Target, an HPt domain-containing protein from Gammaproteobacteria: MRTFDLTAALGDRANQPEISRLLVAQLMTSNNEDTRKLRRAQEREQTQELNELAHRLAGMASLIHAHAVERACHQLEIACGESSVRKLADAVDDLVTALGELQCELHDWMTMTAPQGTAKS

Starting binder, a nanobody numbered sequentially along its chain: QVQLVESGGGLVQPGRSLRLSCAASGYTIPGKEAAWYRQAPGKQRELVASIFFFDNTDYADSVKGRFTISRDNGKNTVYLQMNSLKPEDTAVYYCNVGRNRYWGQGTQVTVSS

The site is a helical surface of the target, with M28, N32, T35, R36, R39, R40 and E43 along one stretch and D93, V96, G100, Q103, C104 and H107 along another. All structures are computed, and every change in binding reflects a model's assessment of the interface rather than a measurement. Each design mutates the baseline, the best binder so far, which is initially the starting sequence.

Problem: Binder D58, in CDR2, lies against target R36 and forms a salt bridge with R40. What does D58G do?

Solution: It is predicted to diminish binding greatly, and the model cannot place the binder reliably. Glycine has no side chain, so losing the charge pair is a likely cause.

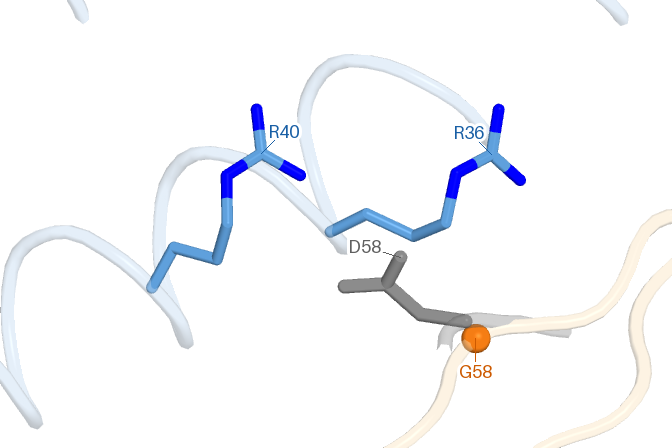
D58G near target R36 and R40, with the old side chain gray, the new one orange and target residues blue. The close-ups each come from a single predicted structure, whose polar contacts are dashed; the text counts only contacts that most of the models share.

Problem: Binder N56, in CDR2, hydrogen-bonds to target R36 and the N32 backbone, while R99, in CDR3, touches target D93 near the like-charged R39. How does N56W+D58N+R99S fare?

Solution: The calculation strongly disfavors it and yields no dependable pose. Removing the repulsion at 99 does not offset whatever the combination costs.

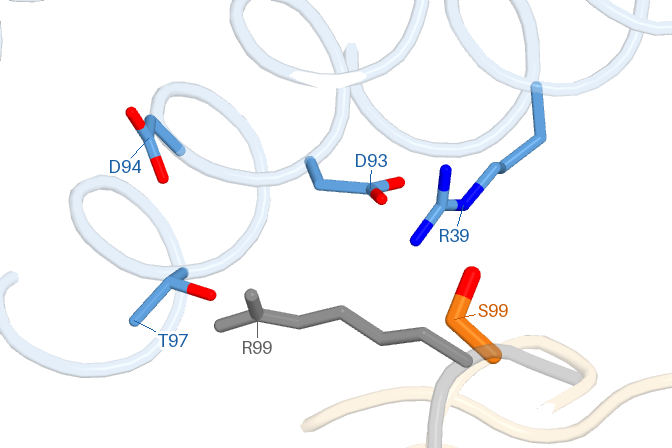
R99S overlaid on the baseline pose, near target R39, D93 and D94.

Problem: Binder P30 and A34 in CDR1 and G98 in CDR3 make no lasting target contact. What follows from P30S+A34M+G98I?

Solution: The modelled interaction gets weaker and the placement becomes uncertain. Contacts do not explain this, though loop shape may have changed.

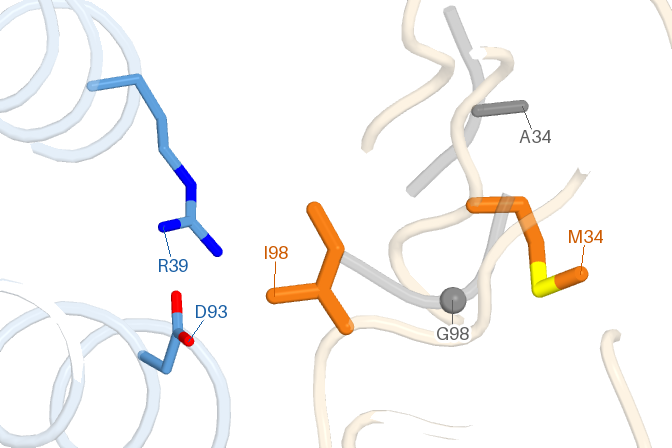
G98I and A34M with target R39 and D93.

Problem: Binder F52, in CDR2, rests against target T35, R36 and R39. What if it changes along with N56 and D58, in F52D+N56Q+D58Y?

Solution: Predicted binding is badly impaired, with no trustworthy pose. An aromatic ring and the R40 salt bridge go together, so no single mutation can be blamed.

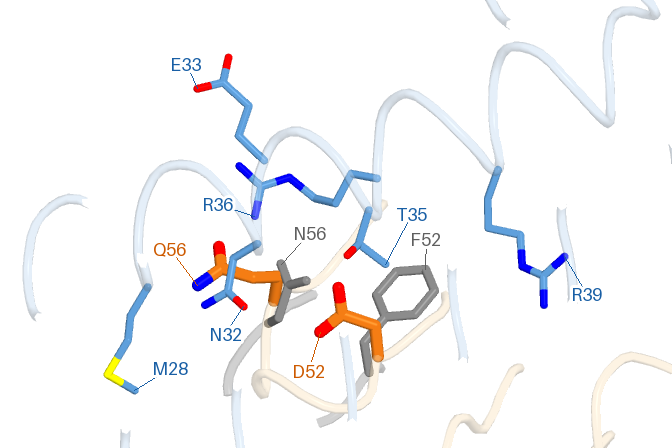
N56Q and F52D overlaid on the baseline pose, near target N32, T35, R36 and R39.

Problem: Binder E33, in CDR1, forms a salt bridge with target R39. What is the effect of E33S?

Solution: The modelled interaction gets much weaker, and no clear binding position emerges. Serine is polar but short and neutral, probably a poor partner for this arginine.

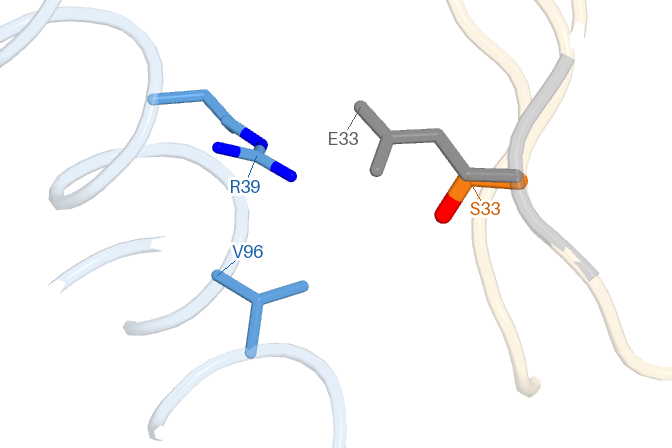
E33S overlaid on the baseline pose, beside target R39 and V96.

Problem: Leucine is closer in size to the glutamate that pairs with target R39. How does E33L compare with the baseline?

Solution: It too is predicted to impair binding severely, leaving the pose unresolved. Bulk apparently cannot replace the negative charge.

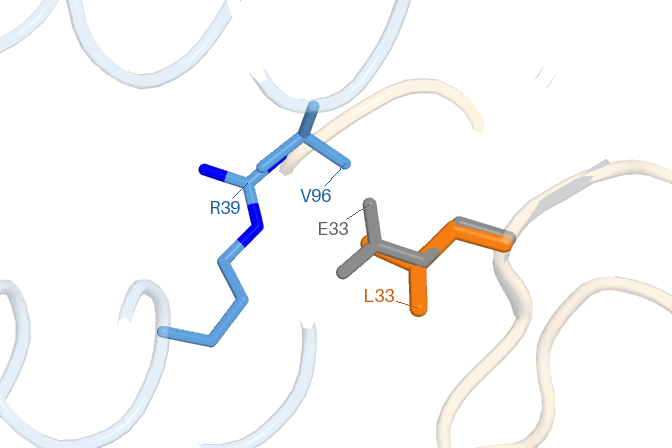
E33L overlaid on the baseline pose, beside target R39 and V96.

Problem: R99K keeps a positive charge where the binder touches target D93 and approaches R39. What happens?

Solution: The calculation disfavors it, and the binder's position is uncertain. Arginine's flat, branched tip may offer something lysine cannot, but the contacts do not settle this.

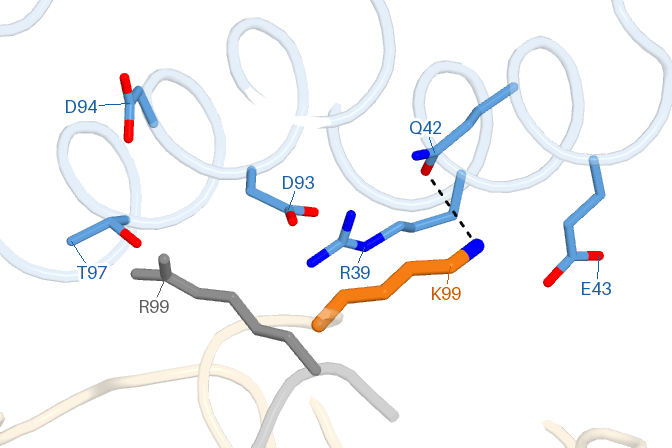
R99K near target R39, D93 and D94.

Problem: Binder F53, in CDR2, touches target T35, L99, G100 and Q103, whereas G31 in CDR1 and G98 have no steady partners. What does G31N+F53P+G98R do?

Solution: It is predicted to boost binding greatly and becomes the baseline. P53 sits against target G100, N31 grazes C104, and R98 has no regular contact. Binder R99 leaves target R39 and forms a salt bridge with D94, while the backbone of framework residue L47 hydrogen-bonds to target E43. Proline and the replacement of both glycines may stiffen the loops, but the credit belongs to the set.

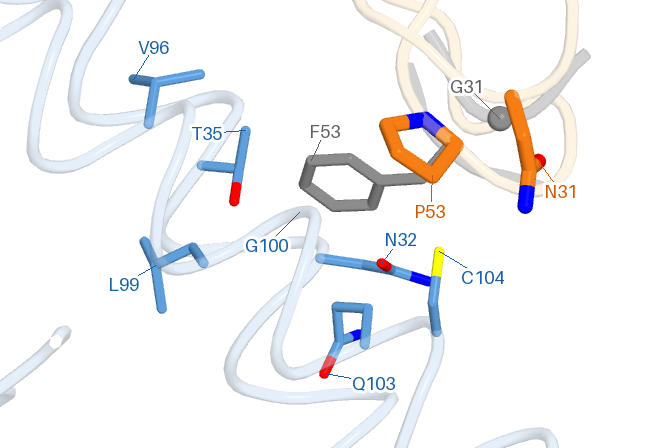
F53P and G31N with target G100, Q103 and C104.

Problem: Binder P53 now meets target G100, with N56 still bonded to N32 and R36, and D58 to R40. How does P53R+N56Y+D58G fare?

Solution: Predicted binding falls steeply, and no reliable complex results. D58G was costly alone earlier and may account for much of this.

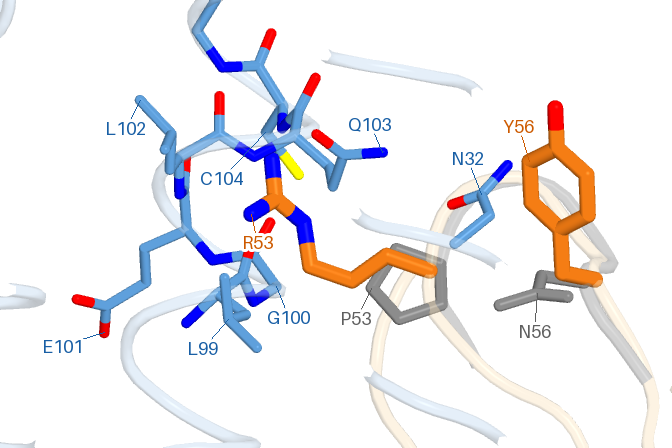
N56Y and P53R overlaid on the baseline pose, near target N32, G100 and Q103.

Problem: N56S puts a smaller polar group where the binder hydrogen-bonds to target N32 and R36. What is the result?

Solution: The modelled interaction becomes far weaker. S56 only brushes those residues and makes neither hydrogen bond. Binder L47 also loses its bond to target E43, and F52 its contact with V96. Asparagine's longer amide, both donor and acceptor, seems suited to bridging the two partners.

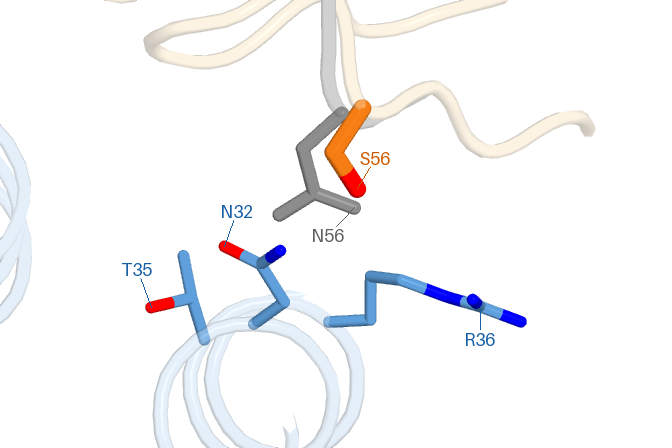
N56S beside target N32, T35 and R36.

Problem: E33D shortens the binder's acid facing target R39 by one carbon. What does that do?

Solution: It is predicted to diminish binding, though not drastically. D33 keeps the salt bridge and touches target V96, and binder F52 gains contact with R36, but the L47 bond to target E43 and the R99 bridge to D94 disappear. The shorter reach may shift the whole binder.

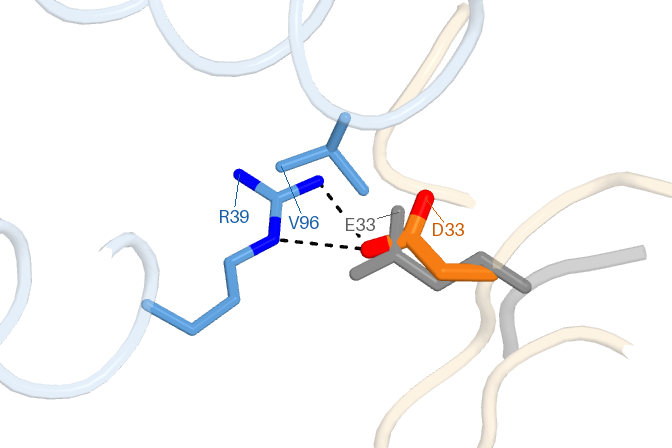
E33D beside target R39 and V96.

Problem: Binder T57, in CDR2, only skims target R36, while P53 meets G100 and D58 pairs with R40. What comes of P53L+T57K+D58I?

Solution: The design is heavily disfavored by the calculation, with no settled pose. Removing an acid and adding a lysine plausibly suits this arginine-rich patch poorly.

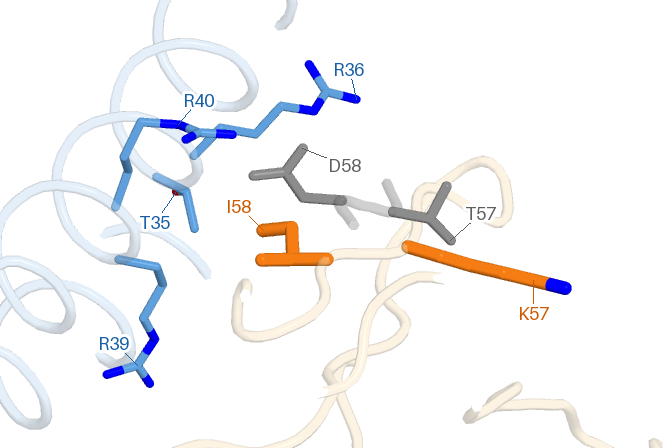
D58I and T57K with target R36, R39 and R40.

Problem: Binder A34 and R98 have no steady target contact, and P53 touches G100. How does A34M+P53F+R98I perform?

Solution: It is predicted to impair binding. F53 touches target G100 and C104, I98 reaches D93, and M34 finds no partner. Added contacts need not help, though which mutation costs most is unclear.

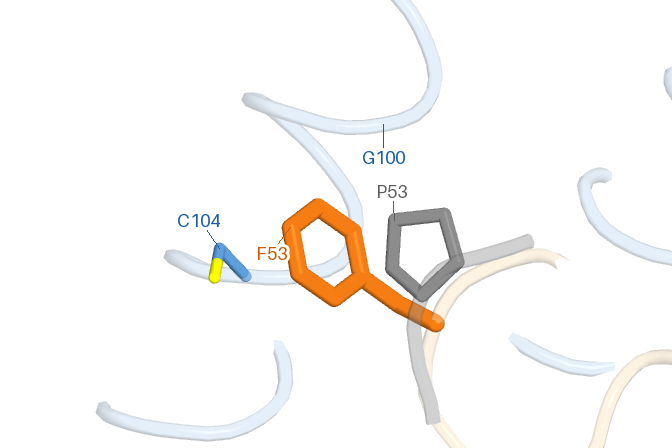
P53F beside target G100 and C104.

Problem: Binder F54, in CDR2, lies against target C104 and H107. What is the effect of F54L?

Solution: It is predicted to improve binding and is carried forward as the baseline. L54 keeps both contacts and adds target Q103. Binder F52 gains contact with R36, while R99 gives up target D94 and settles against R39 despite their like charges. A smaller, branched hydrophobe may fit this helix more snugly than a ring.

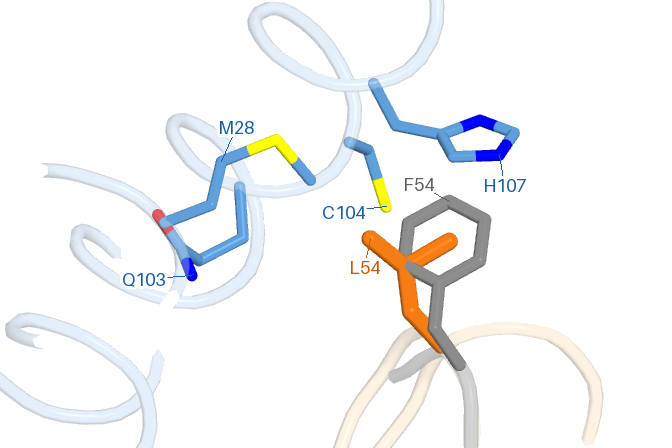
F54L among target M28, Q103, C104 and H107.

Problem: Binder Y59, in CDR2, makes only glancing contact with target R40. What does Y59L change?

Solution: Predicted binding is essentially unchanged, so the baseline keeps Y59. L59 has no steady target contact, suggesting that the tyrosine's touch contributes little.

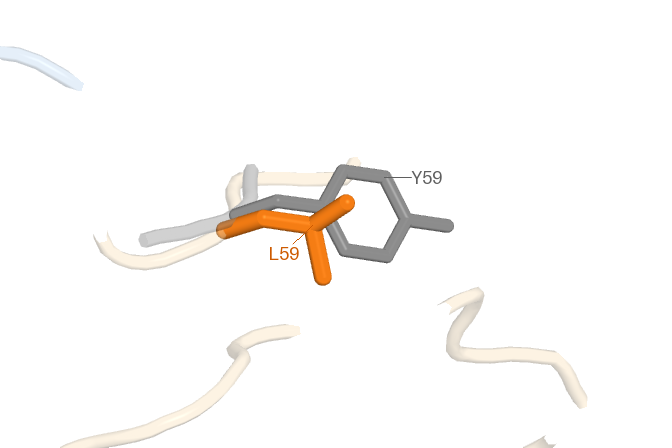
Y59L, with no target residue close enough to be drawn.

Problem: Binder F52 touches target T35, R36, R39 and V96, P53 touches G100, and L54 touches Q103, C104 and H107. How does F52Y+P53F+L54F fare?

Solution: The modelled interaction gets much weaker. Y52 loses target V96, F53 moves to Q103 and C104 with a backbone hydrogen bond to N32, and F54 lies against M28 and H107. Binder N100 gains a hydrogen bond to target D90, but N56 loses its bond to N32 and D58 its contact with R36. The larger side chains appear to displace CDR2.

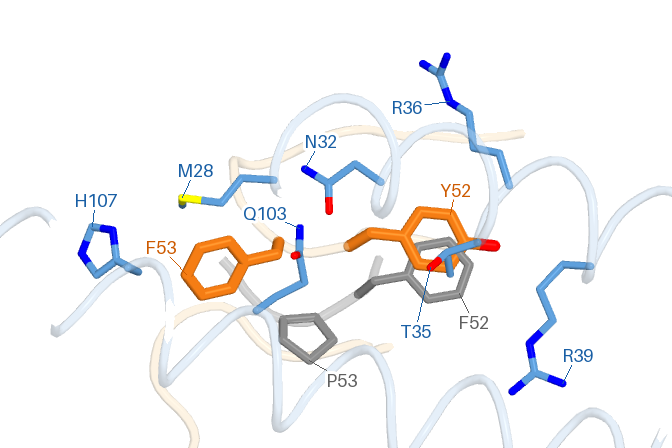
F52Y and P53F with target N32, T35, R36, R39 and Q103.

Problem: D58N keeps the shape of the binder residue that touches target R36 and pairs with R40, but removes its charge. What happens?

Solution: Binding is predicted to diminish sharply. N58 still touches R36, but the R40 salt bridge becomes a hydrogen bond. Binder F52 also loses target R36, and R99 loses its packing against R39. The charge itself appears to matter.

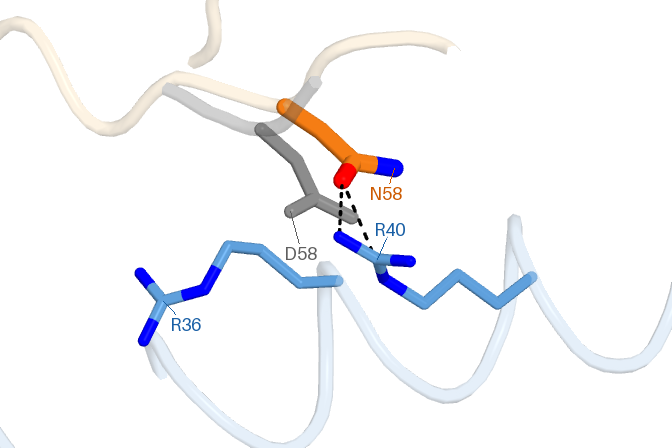
D58N beside target R36 and R40.

Problem: Binder N31 now rests against target C104, near the contacts of P53 with G100 and L54 with Q103, C104 and H107. What does N31F+P53F+L54F do?

Solution: The calculation strongly disfavors it and cannot position the binder with confidence. So many rings may crowd the same stretch of helix.

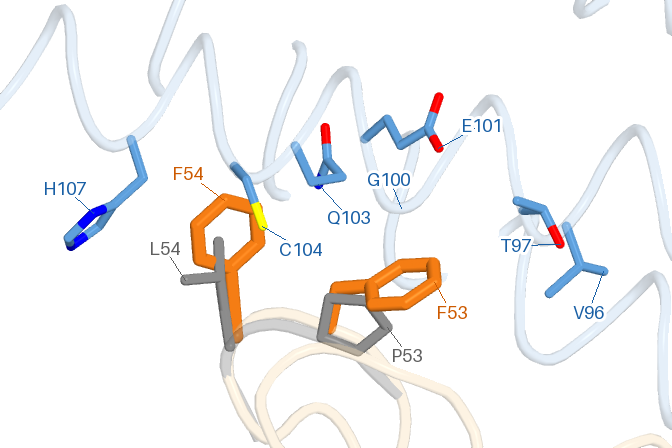
L54F and P53F overlaid on the baseline pose, near target G100, Q103, C104 and H107.

Problem: L54F+N56D+D58R alters the binder's contact around target C104, puts an acid by N32 and R36, and reverses the charge facing R40. What is the outcome?

Solution: It is predicted to impair binding greatly, with no credible pose. R58 would probably repel the target's arginines, although it is not tested alone.

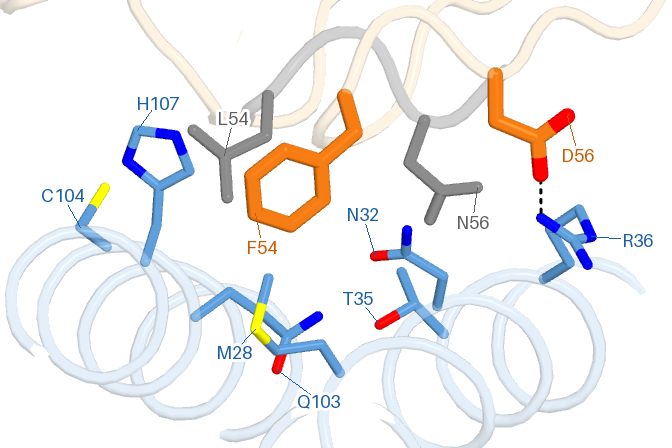
L54F and N56D with target N32, R36, C104 and H107.

The best design overall is G31N+F53P+F54L+G98R, with a confidently modelled interface and predicted binding far stronger than at the start: QVQLVESGGGLVQPGRSLRLSCAASGYTIPNKEAAWYRQAPGKQRELVASIFPLDNTDYADSVKGRFTISRDNGKNTVYLQMNSLKPEDTAVYYCNVRRNRYWGQGTQVTVSS

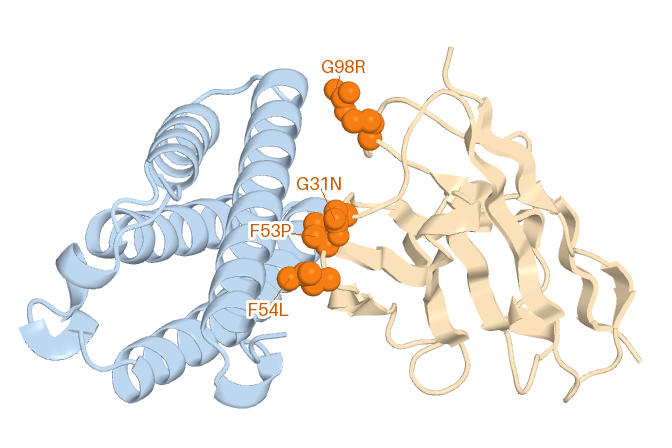
The final complex, target pale blue and binder pale orange, with side chains that differ from the start as orange spheres.

The predictions favor a binder that meets the target's arginines with acids: glutamate at 33 for R39, where aspartate is second best, and aspartate at 58 for R40. They favor asparagine at 56 to hydrogen-bond to target N32 and R36, and arginine over lysine at 99. F52 covers target T35, R36, R39 and V96 in the best design, though it is never mutated alone.

Along the target's G100 to H107 stretch, the calculation prefers compact side chains: leucine at 54, and proline at 53 as part of a set with N31 and R98. Position 59 tolerates leucine. The predictions argue against neutralizing either acid, shortening the side chain at 33 or 56, and crowding positions 31, 53 and 54 with aromatic rings.